Researcher: The target is the UPF0102 protein KGA66_07225 from Actinocrinis, and the binder is a nanobody.

Target sequence: MRTDVVSEGRPRAGGTGGGRRGAGGRGTGLWGHWLGRYGEEAAAQYLLGAGYQLLDRNWVCRDPDLRGELDLIARYRRTVVACEVKTRSGDLLAHPVQAVTREKAARLRLLAARWLREHQRGGPPPLQRATVLRIDVIAIRTAARPPYQLRSLDHLVGVA

Starting nanobody: QVQLQESGGGLVQPGSSLRLSCAASGFDFSFYNMHWVRQAPGKGPEWVSSITAILNVTNYATSVKGRFSISRDNPSKTLYLQMNSLRPEDSAVYYCAANSFFSGYYGSLDFDYRGQGTQVTVSS

Co-folded model of the target and the binder:
Amino acid sequence: MRTDVVSEGRPRAGGTGGGRRGAGGRGTGLWGHWLGRYGEEAAAQYLLGAGYQLLDRNWVCRDPDLRGELDLIARYRRTVVACEVKTRSGDLLAHPVQAVTREKAARLRLLAARWLREHQRGGPPPLQRATVLRIDVIAIRTAARPPYQLRSLDHLVGVA
Amino acid sequence: QVQLQESGGGLVQPGSSLRLSCAASGFDFSFYNMHWVRQAPGKGPEWVSSITAILNVTNYATSVKGRFSISRDNPSKTLYLQMNSLRPEDSAVYYCAANSFFSGYYGSLDFDYRGQGTQVTVSS
């Protein structure tokens, strides 16, 4: 079993990314999708380097009364953390990193509690022993233009 | 045409050091997580170390932690493994390997690309 570098993220088809996925600029690349994937990967690498175990990525809740998704779910000691990842390219006109509203934070906590209900009992012993649920935000800023170099990463711990 | 070319292996005595290199071409090196994997005769492949593309996060197998150091140089598209305090059990063919971080794949030994390997032999 591999426990160190490779996260437990879902395997995907495909090799190298094709085309000009410069993403980030709406009017040109059409691919904010690329920038979102870059931001999620940077956040995942940050969490791994900070000693977290990644448990899940891009989890979609299928309950019709609680639809939504969680970007990253990780564990540190007895804490399970759902990390919302927010990625912005370039321009510093955006608000300070007040990254989620109270309403969004409440929803993320409901989704994370549902994830725990589905995965904790059947999970490995460290997950079964987790006693704390926490919502974090990881805010990522990149250069305005391709190749969208990482400029900053802010980890806001315990926003809910 | 992707190429990964390892070099720097050889025959050394226990306690010696070696530095392996892997020259990469044919893909955008800066978007790939890079790895060293080794295979000794009669054994399955063993993951040794990795370094991630965006944040250069390094990790090591328990058997080499503290003795080996992975690094990368994106401008020269080269991956390195500094191996210190070598032991006979480190004898193996060492392969460099790569996975695009855009694929989202983090399988343990199912890499997008792998080189031909370089032999490291540690014997007295």

Where do they meet?

Modeller: Mainly along the target's helical stretch from Trp34 to Gly49. The binder's CDR2 loop gathers around target Gln45, while CDR3 covers target Trp34, Arg37, Tyr38 and Glu41. Every structure and binding outcome here is computed rather than measured. Numbering is sequential along each chain, not by an antibody scheme.

Researcher: How should the first trial, F31G/F102Y, rank against the starting design?

Modeller: Below it in predicted binding, so the start remains the working design. In CDR1, Gly31 loses the packing Phe31 has on target Trp34. In CDR3, Phe102 lies against target Trp34 and Arg37, whereas Tyr102, in a shifted pose, meets target Leu48 and Leu54 and makes backbone hydrogen bonds to Glu41 and Arg57. Uncovering Trp34 may be the cost, but either substitution could be responsible.

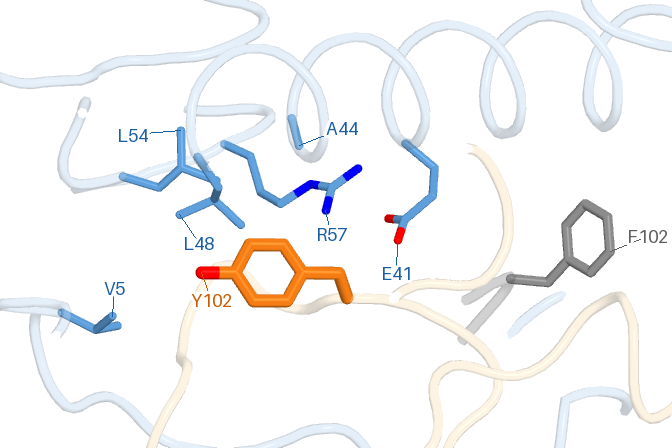
F102Y near target Glu41, Leu48, Leu54 and Arg57, with the old binder laid onto the new pose, the old side chain gray, the new one orange and target residues blue. Only one of the repeated predictions is pictured each time, with dashes for its possible hydrogen bonds; the discussion ignores those that don't recur across predictions.

Researcher: Could I54Y/Y113T cost the binder some grip?

Modeller: Yes, the predicted grip loosens sharply, and both are dropped. Ile54 in CDR2 nestles among target Tyr38, Glu41, Ala42 and Gln45, while binder Tyr113 has no stable contact. The variant cannot be placed reliably, so it is only an inference that tyrosine is too bulky at 54.

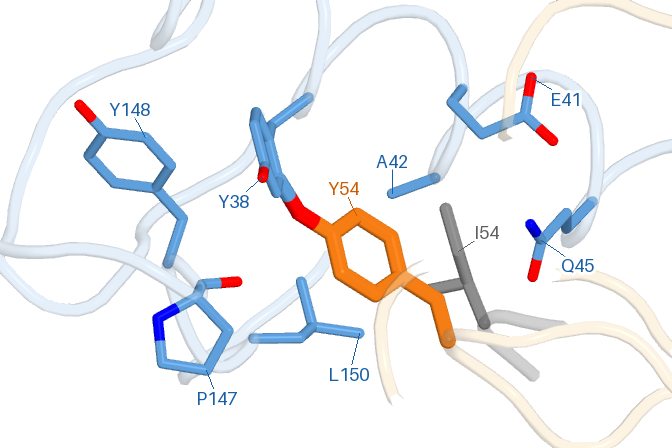
I54Y with target Tyr38, Glu41, Ala42 and Gln45.

Researcher: How does I54L/Y106R stack up against the working design?

Modeller: Behind it in the predictions, so neither stays. The variant's pose is uncertain. Leucine branches differently from isoleucine and may fit that niche less well. Arginine replaces CDR3's Tyr106, which hydrogen-bonds to target Glu41, and offering that glutamate an opposite charge is not enough to make this pair an improvement.

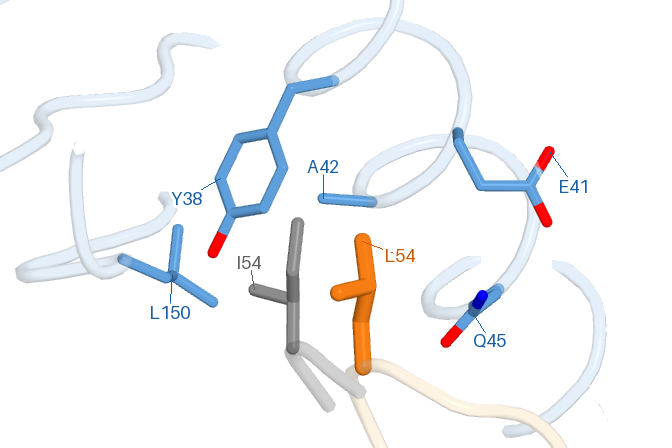
I54L with target Tyr38, Glu41, Ala42 and Gln45.

Researcher: How does A53L/N59W alter the interaction?

Modeller: The modelled interaction is greatly diminished, and the pair is discarded. In CDR2, Ala53 only grazes target Gln45, and Asn59 has no regular partner. Larger side chains might crowd the loop, but there is no dependable pose to confirm that.

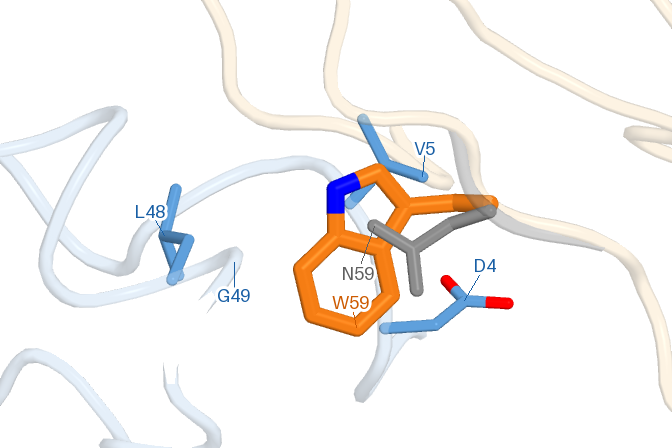
N59W near target Leu48 and Gly49, with the variant laid onto the earlier design's pose.

Researcher: Does S50M make the binder less effective?

Modeller: No, it is predicted to bind more effectively, and Met50 joins the working design. Ser50 in CDR2 makes no lasting contact, whereas the longer, nonpolar methionine reaches target Leu48. As the pose shifts, binder Asn33 hydrogen-bonds to target Glu41 and Gln45, and binder Tyr106 meets target Leu54. These gains apparently outweigh the packing lost between binder Trp47 and target Arg2, and between binder Val57 and target Gln45.

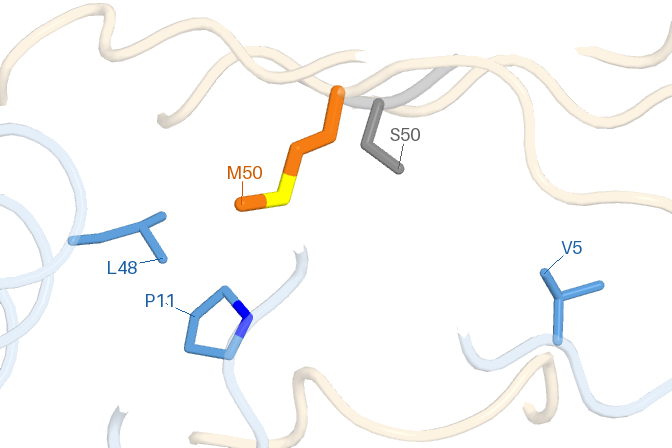
S50M with target Val5, Pro11 and Leu48.

Researcher: Should I prioritize L55Q/S108R when choosing binders to make?

Modeller: No, pass over it, as predicted binding falls steeply. Leu55 in CDR2 rests against target Gln45 and Tyr46, while Ser108 in CDR3 just brushes target Val6. Polar glutamine may suit that packing poorly, but the variant has no trustworthy pose, and the arginine could also contribute.

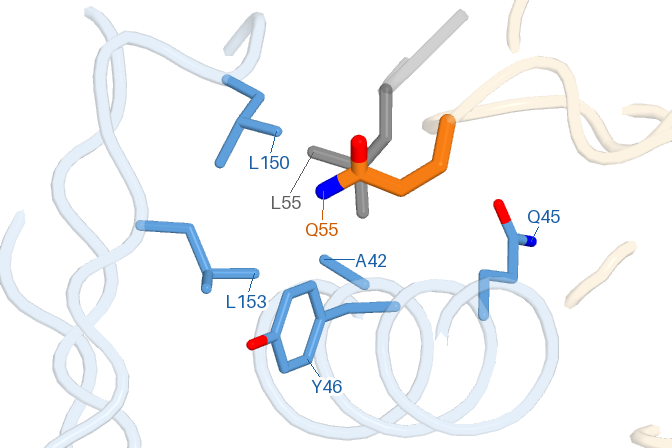
L55Q with target Ala42, Gln45 and Tyr46.

Researcher: Where does S30D/F101M rank?

Modeller: Above the working design in predicted binding, so both carry forward. Position 30 in CDR1 has no steady contact before or after. In CDR3, Met101 covers target Tyr38 and Glu41 as phenylalanine does. The pose moves, bringing binder Phe31 onto target Tyr38, while the binder gives up its Asn33 hydrogen bonds and its Tyr106 contact with target Leu54. Flexible methionine may allow better seating, though this trial cannot separate the two substitutions.

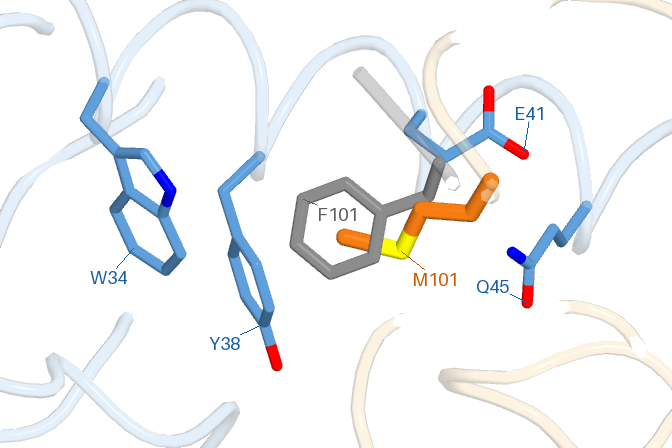
F101M with target Trp34, Tyr38, Glu41 and Gln45.

Researcher: Could Y105G loosen the grip?

Modeller: No, the computed grip stays about as before, and Tyr105 is retained. The pose shifts, but neither residue at this CDR3 position holds on to the target, which may be why the ring is dispensable.

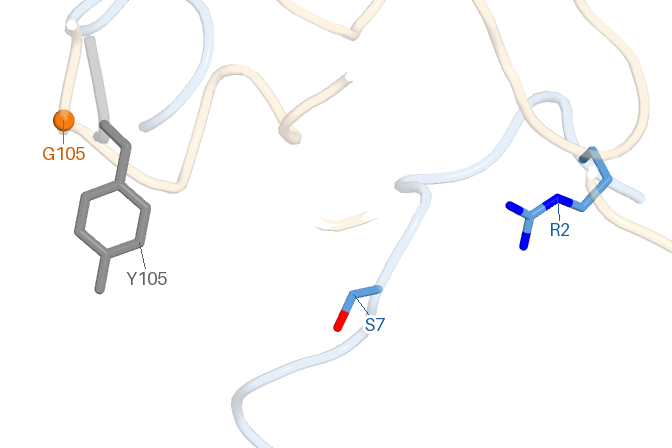
Y105G with target Arg2 and Ser7.

Researcher: How does L55G/M101P compare with the working design?

Modeller: Far behind in predicted binding, so it is set aside. Glycine removes the side chain lying against target Gln45 and Tyr46, and proline replaces the one covering target Tyr38 and Glu41. Both also change backbone flexibility. With no reliable pose, lost packing and distorted loops are each plausible.

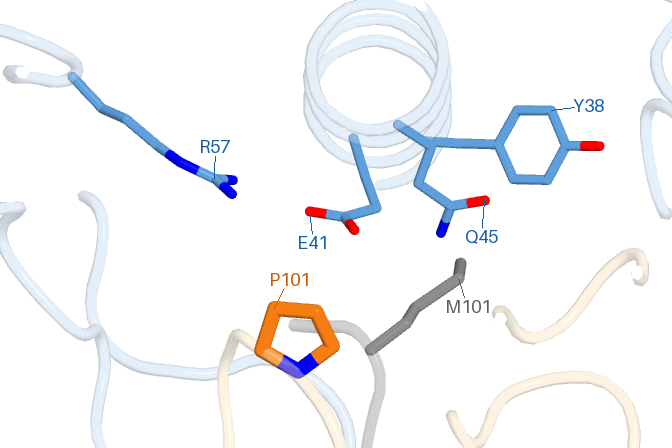
M101P near target Tyr38 and Glu41, with the variant laid onto the earlier design's pose.

Researcher: What does F31M/N56K/G107N do to the interaction?

Modeller: The modelled interaction is enhanced, and all three enter the working design. Binder Phe31 touches target Trp34 and Tyr38, whereas Met31 keeps Trp34 and reaches target Arg10. Lys56 in CDR2 skims target Gln45, where asparagine has no stable contact, and position 107 in CDR3 stays unengaged. The pose shifts, and binder Tyr106 gains a hydrogen bond to target Arg57. Engaging those arginines may help, but no single substitution can take the credit.

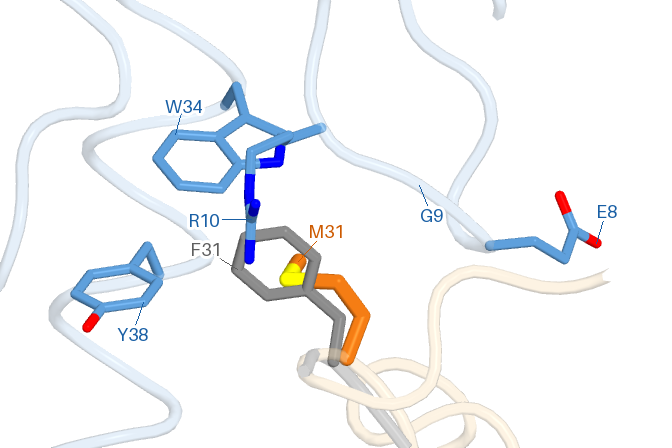
F31M with target Arg10, Trp34 and Tyr38.

Researcher: Does D28K/L55Q/Y105F render the binder less effective?

Modeller: Yes, much less effective by prediction, so none is kept. In the working design, Asp28 of CDR1 forms a salt bridge with target Arg10. Lysine loses it and carries the same charge as that arginine. In the shifted pose, binder Gln55 preserves leucine's contacts and adds a hydrogen bond to the backbone of target Ala42, while position 105 still lacks a partner. The broken salt bridge is a likely cause, though burying polar glutamine could also cost something.

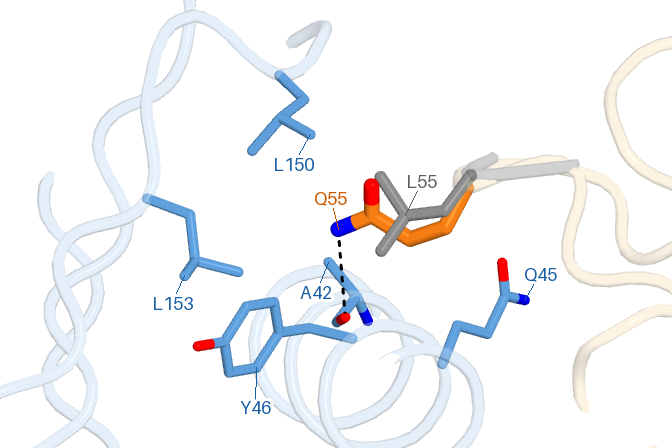
L55Q near target Ala42, Gln45 and Tyr46, with the old binder laid onto the new pose.

Researcher: Does V57S/G104W deserve priority?

Modeller: No, expected binding drops a long way, and the working design stands. Val57 in CDR2 sits against target Leu48 and Gly49, and serine trades that for a hydrogen bond to the backbone of target Gln45. In CDR3, Trp104 leans on target Arg57, which glycine hardly reaches, but the pose moves and binder Tyr106 loses its hydrogen bond to that arginine. The new contacts seem poor compensation for the old.

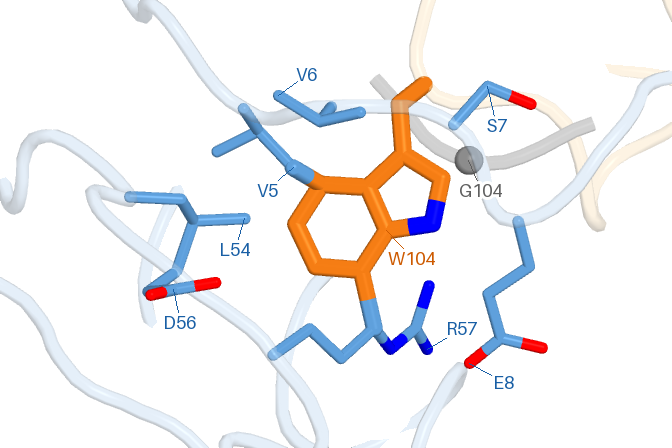
G104W near target Leu54, Asp56 and Arg57, with the old binder laid onto the new pose.

Researcher: How should S100Q be ranked?

Modeller: Far below the working design in predicted binding, so Ser100 stays. This CDR3 serine has no persistent contact, whereas glutamine touches target Ser7 and hydrogen-bonds to the backbone of target Glu8. Binder Phe102 also gains packing against target Glu8 and Glu41. Yet the bond from binder Tyr106 to target Arg57 disappears again. That loss may matter, though the contacts do not fully explain so large a fall.

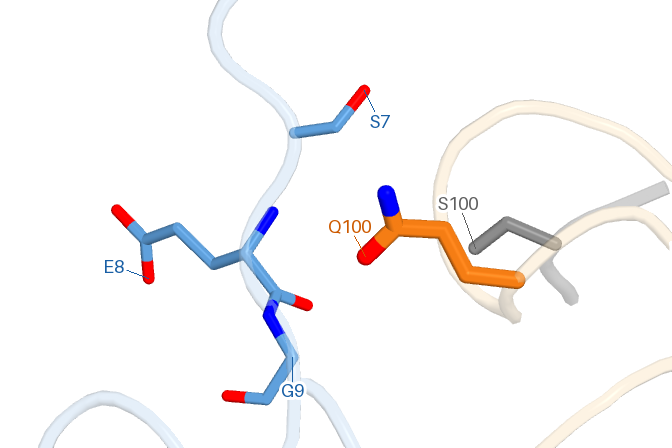
S100Q with target Ser7, Glu8 and Gly9.

Researcher: Could Y32F weaken the binder's hold?

Modeller: No, the predicted hold is about the same, and Tyr32 remains. Neither ring at this CDR1 position steadily engages the target, so the hydroxyl appears to contribute little.

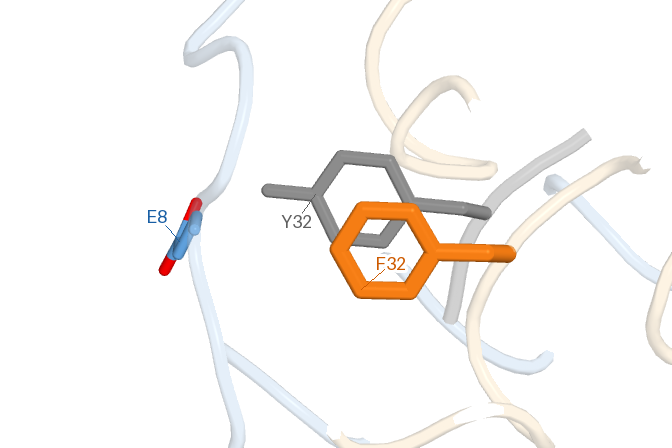
Y32F with target Glu8.

Researcher: How does Y105W stack up?

Modeller: Roughly level in computed binding, so it is not adopted. The pose shifts, but tryptophan, like tyrosine and glycine, finds no lasting partner from this CDR3 position.

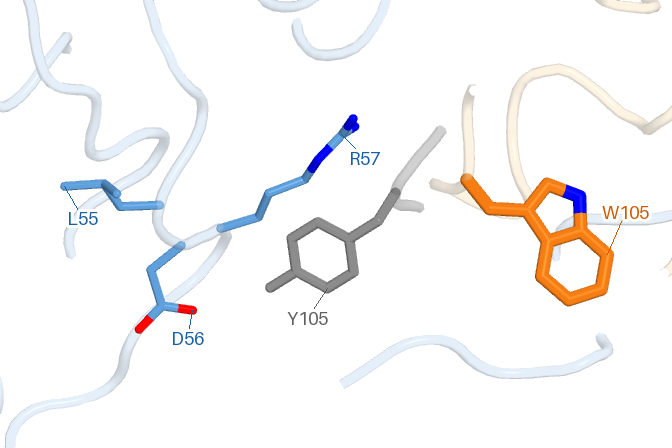
Y105W with target Leu55, Asp56 and Arg57.

Researcher: Which design is best overall?

Modeller: The one carrying S30D/F31M/S50M/N56K/F101M/G107N. It is predicted to bind far better than the start, with a confidently modelled interface.

Final sequence: QVQLQESGGGLVQPGSSLRLSCAASGFDFDMYNMHWVRQAPGKGPEWVSMITAILKVTNYATSVKGRFSISRDNPSKTLYLQMNSLRPEDSAVYYCAANSMFSGYYNSLDFDYRGQGTQVTVSS

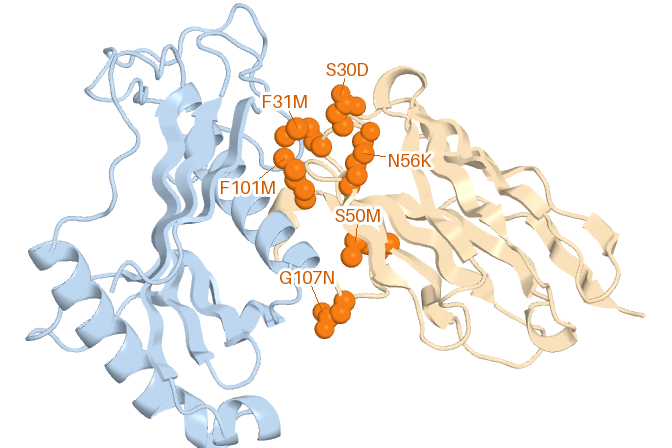
The whole final complex, with the target pale blue, the binder pale orange and side chains that differ from the start as orange spheres.

Researcher: What does this target want from a binder?

Modeller: The predictions favor nonpolar packing along the helix, supported by specific polar contacts. In CDR2, Thr52 hydrogen-bonds to target Gln45, as do the backbones of Ile54 and Leu55. Aliphatic side chains seem to suit this loop, with Ile54 against target Tyr38 and Ala42, Leu55 against target Tyr46, and Val57 against target Leu48 and Gly49. Methionine at 50 is the only gain shown in isolation, although its Leu48 contact is not among the final design's main ones.

Binder Met31, Met101 and Phe102 supply sizeable hydrophobic side chains around target Trp34 and Tyr38. The favored polar partners are an acid at binder position 28 for target Arg10, and a tyrosine at 106 that hydrogen-bonds to target Glu41 and Arg57.

The predictions argue against glutamine at binder position 100. Less certainly, since these substitutions come in combinations, they disfavor reversing the charge at 28, reshaping Ile54, enlarging 53 and 59, making 55 or 57 polar, putting glycine at 31 or 55, and putting proline at 101. Positions 32 and 105 tolerate the substitutions tried. Added contacts alone are a poor guide, because several variants gain some while losing established ones and are predicted to bind far worse.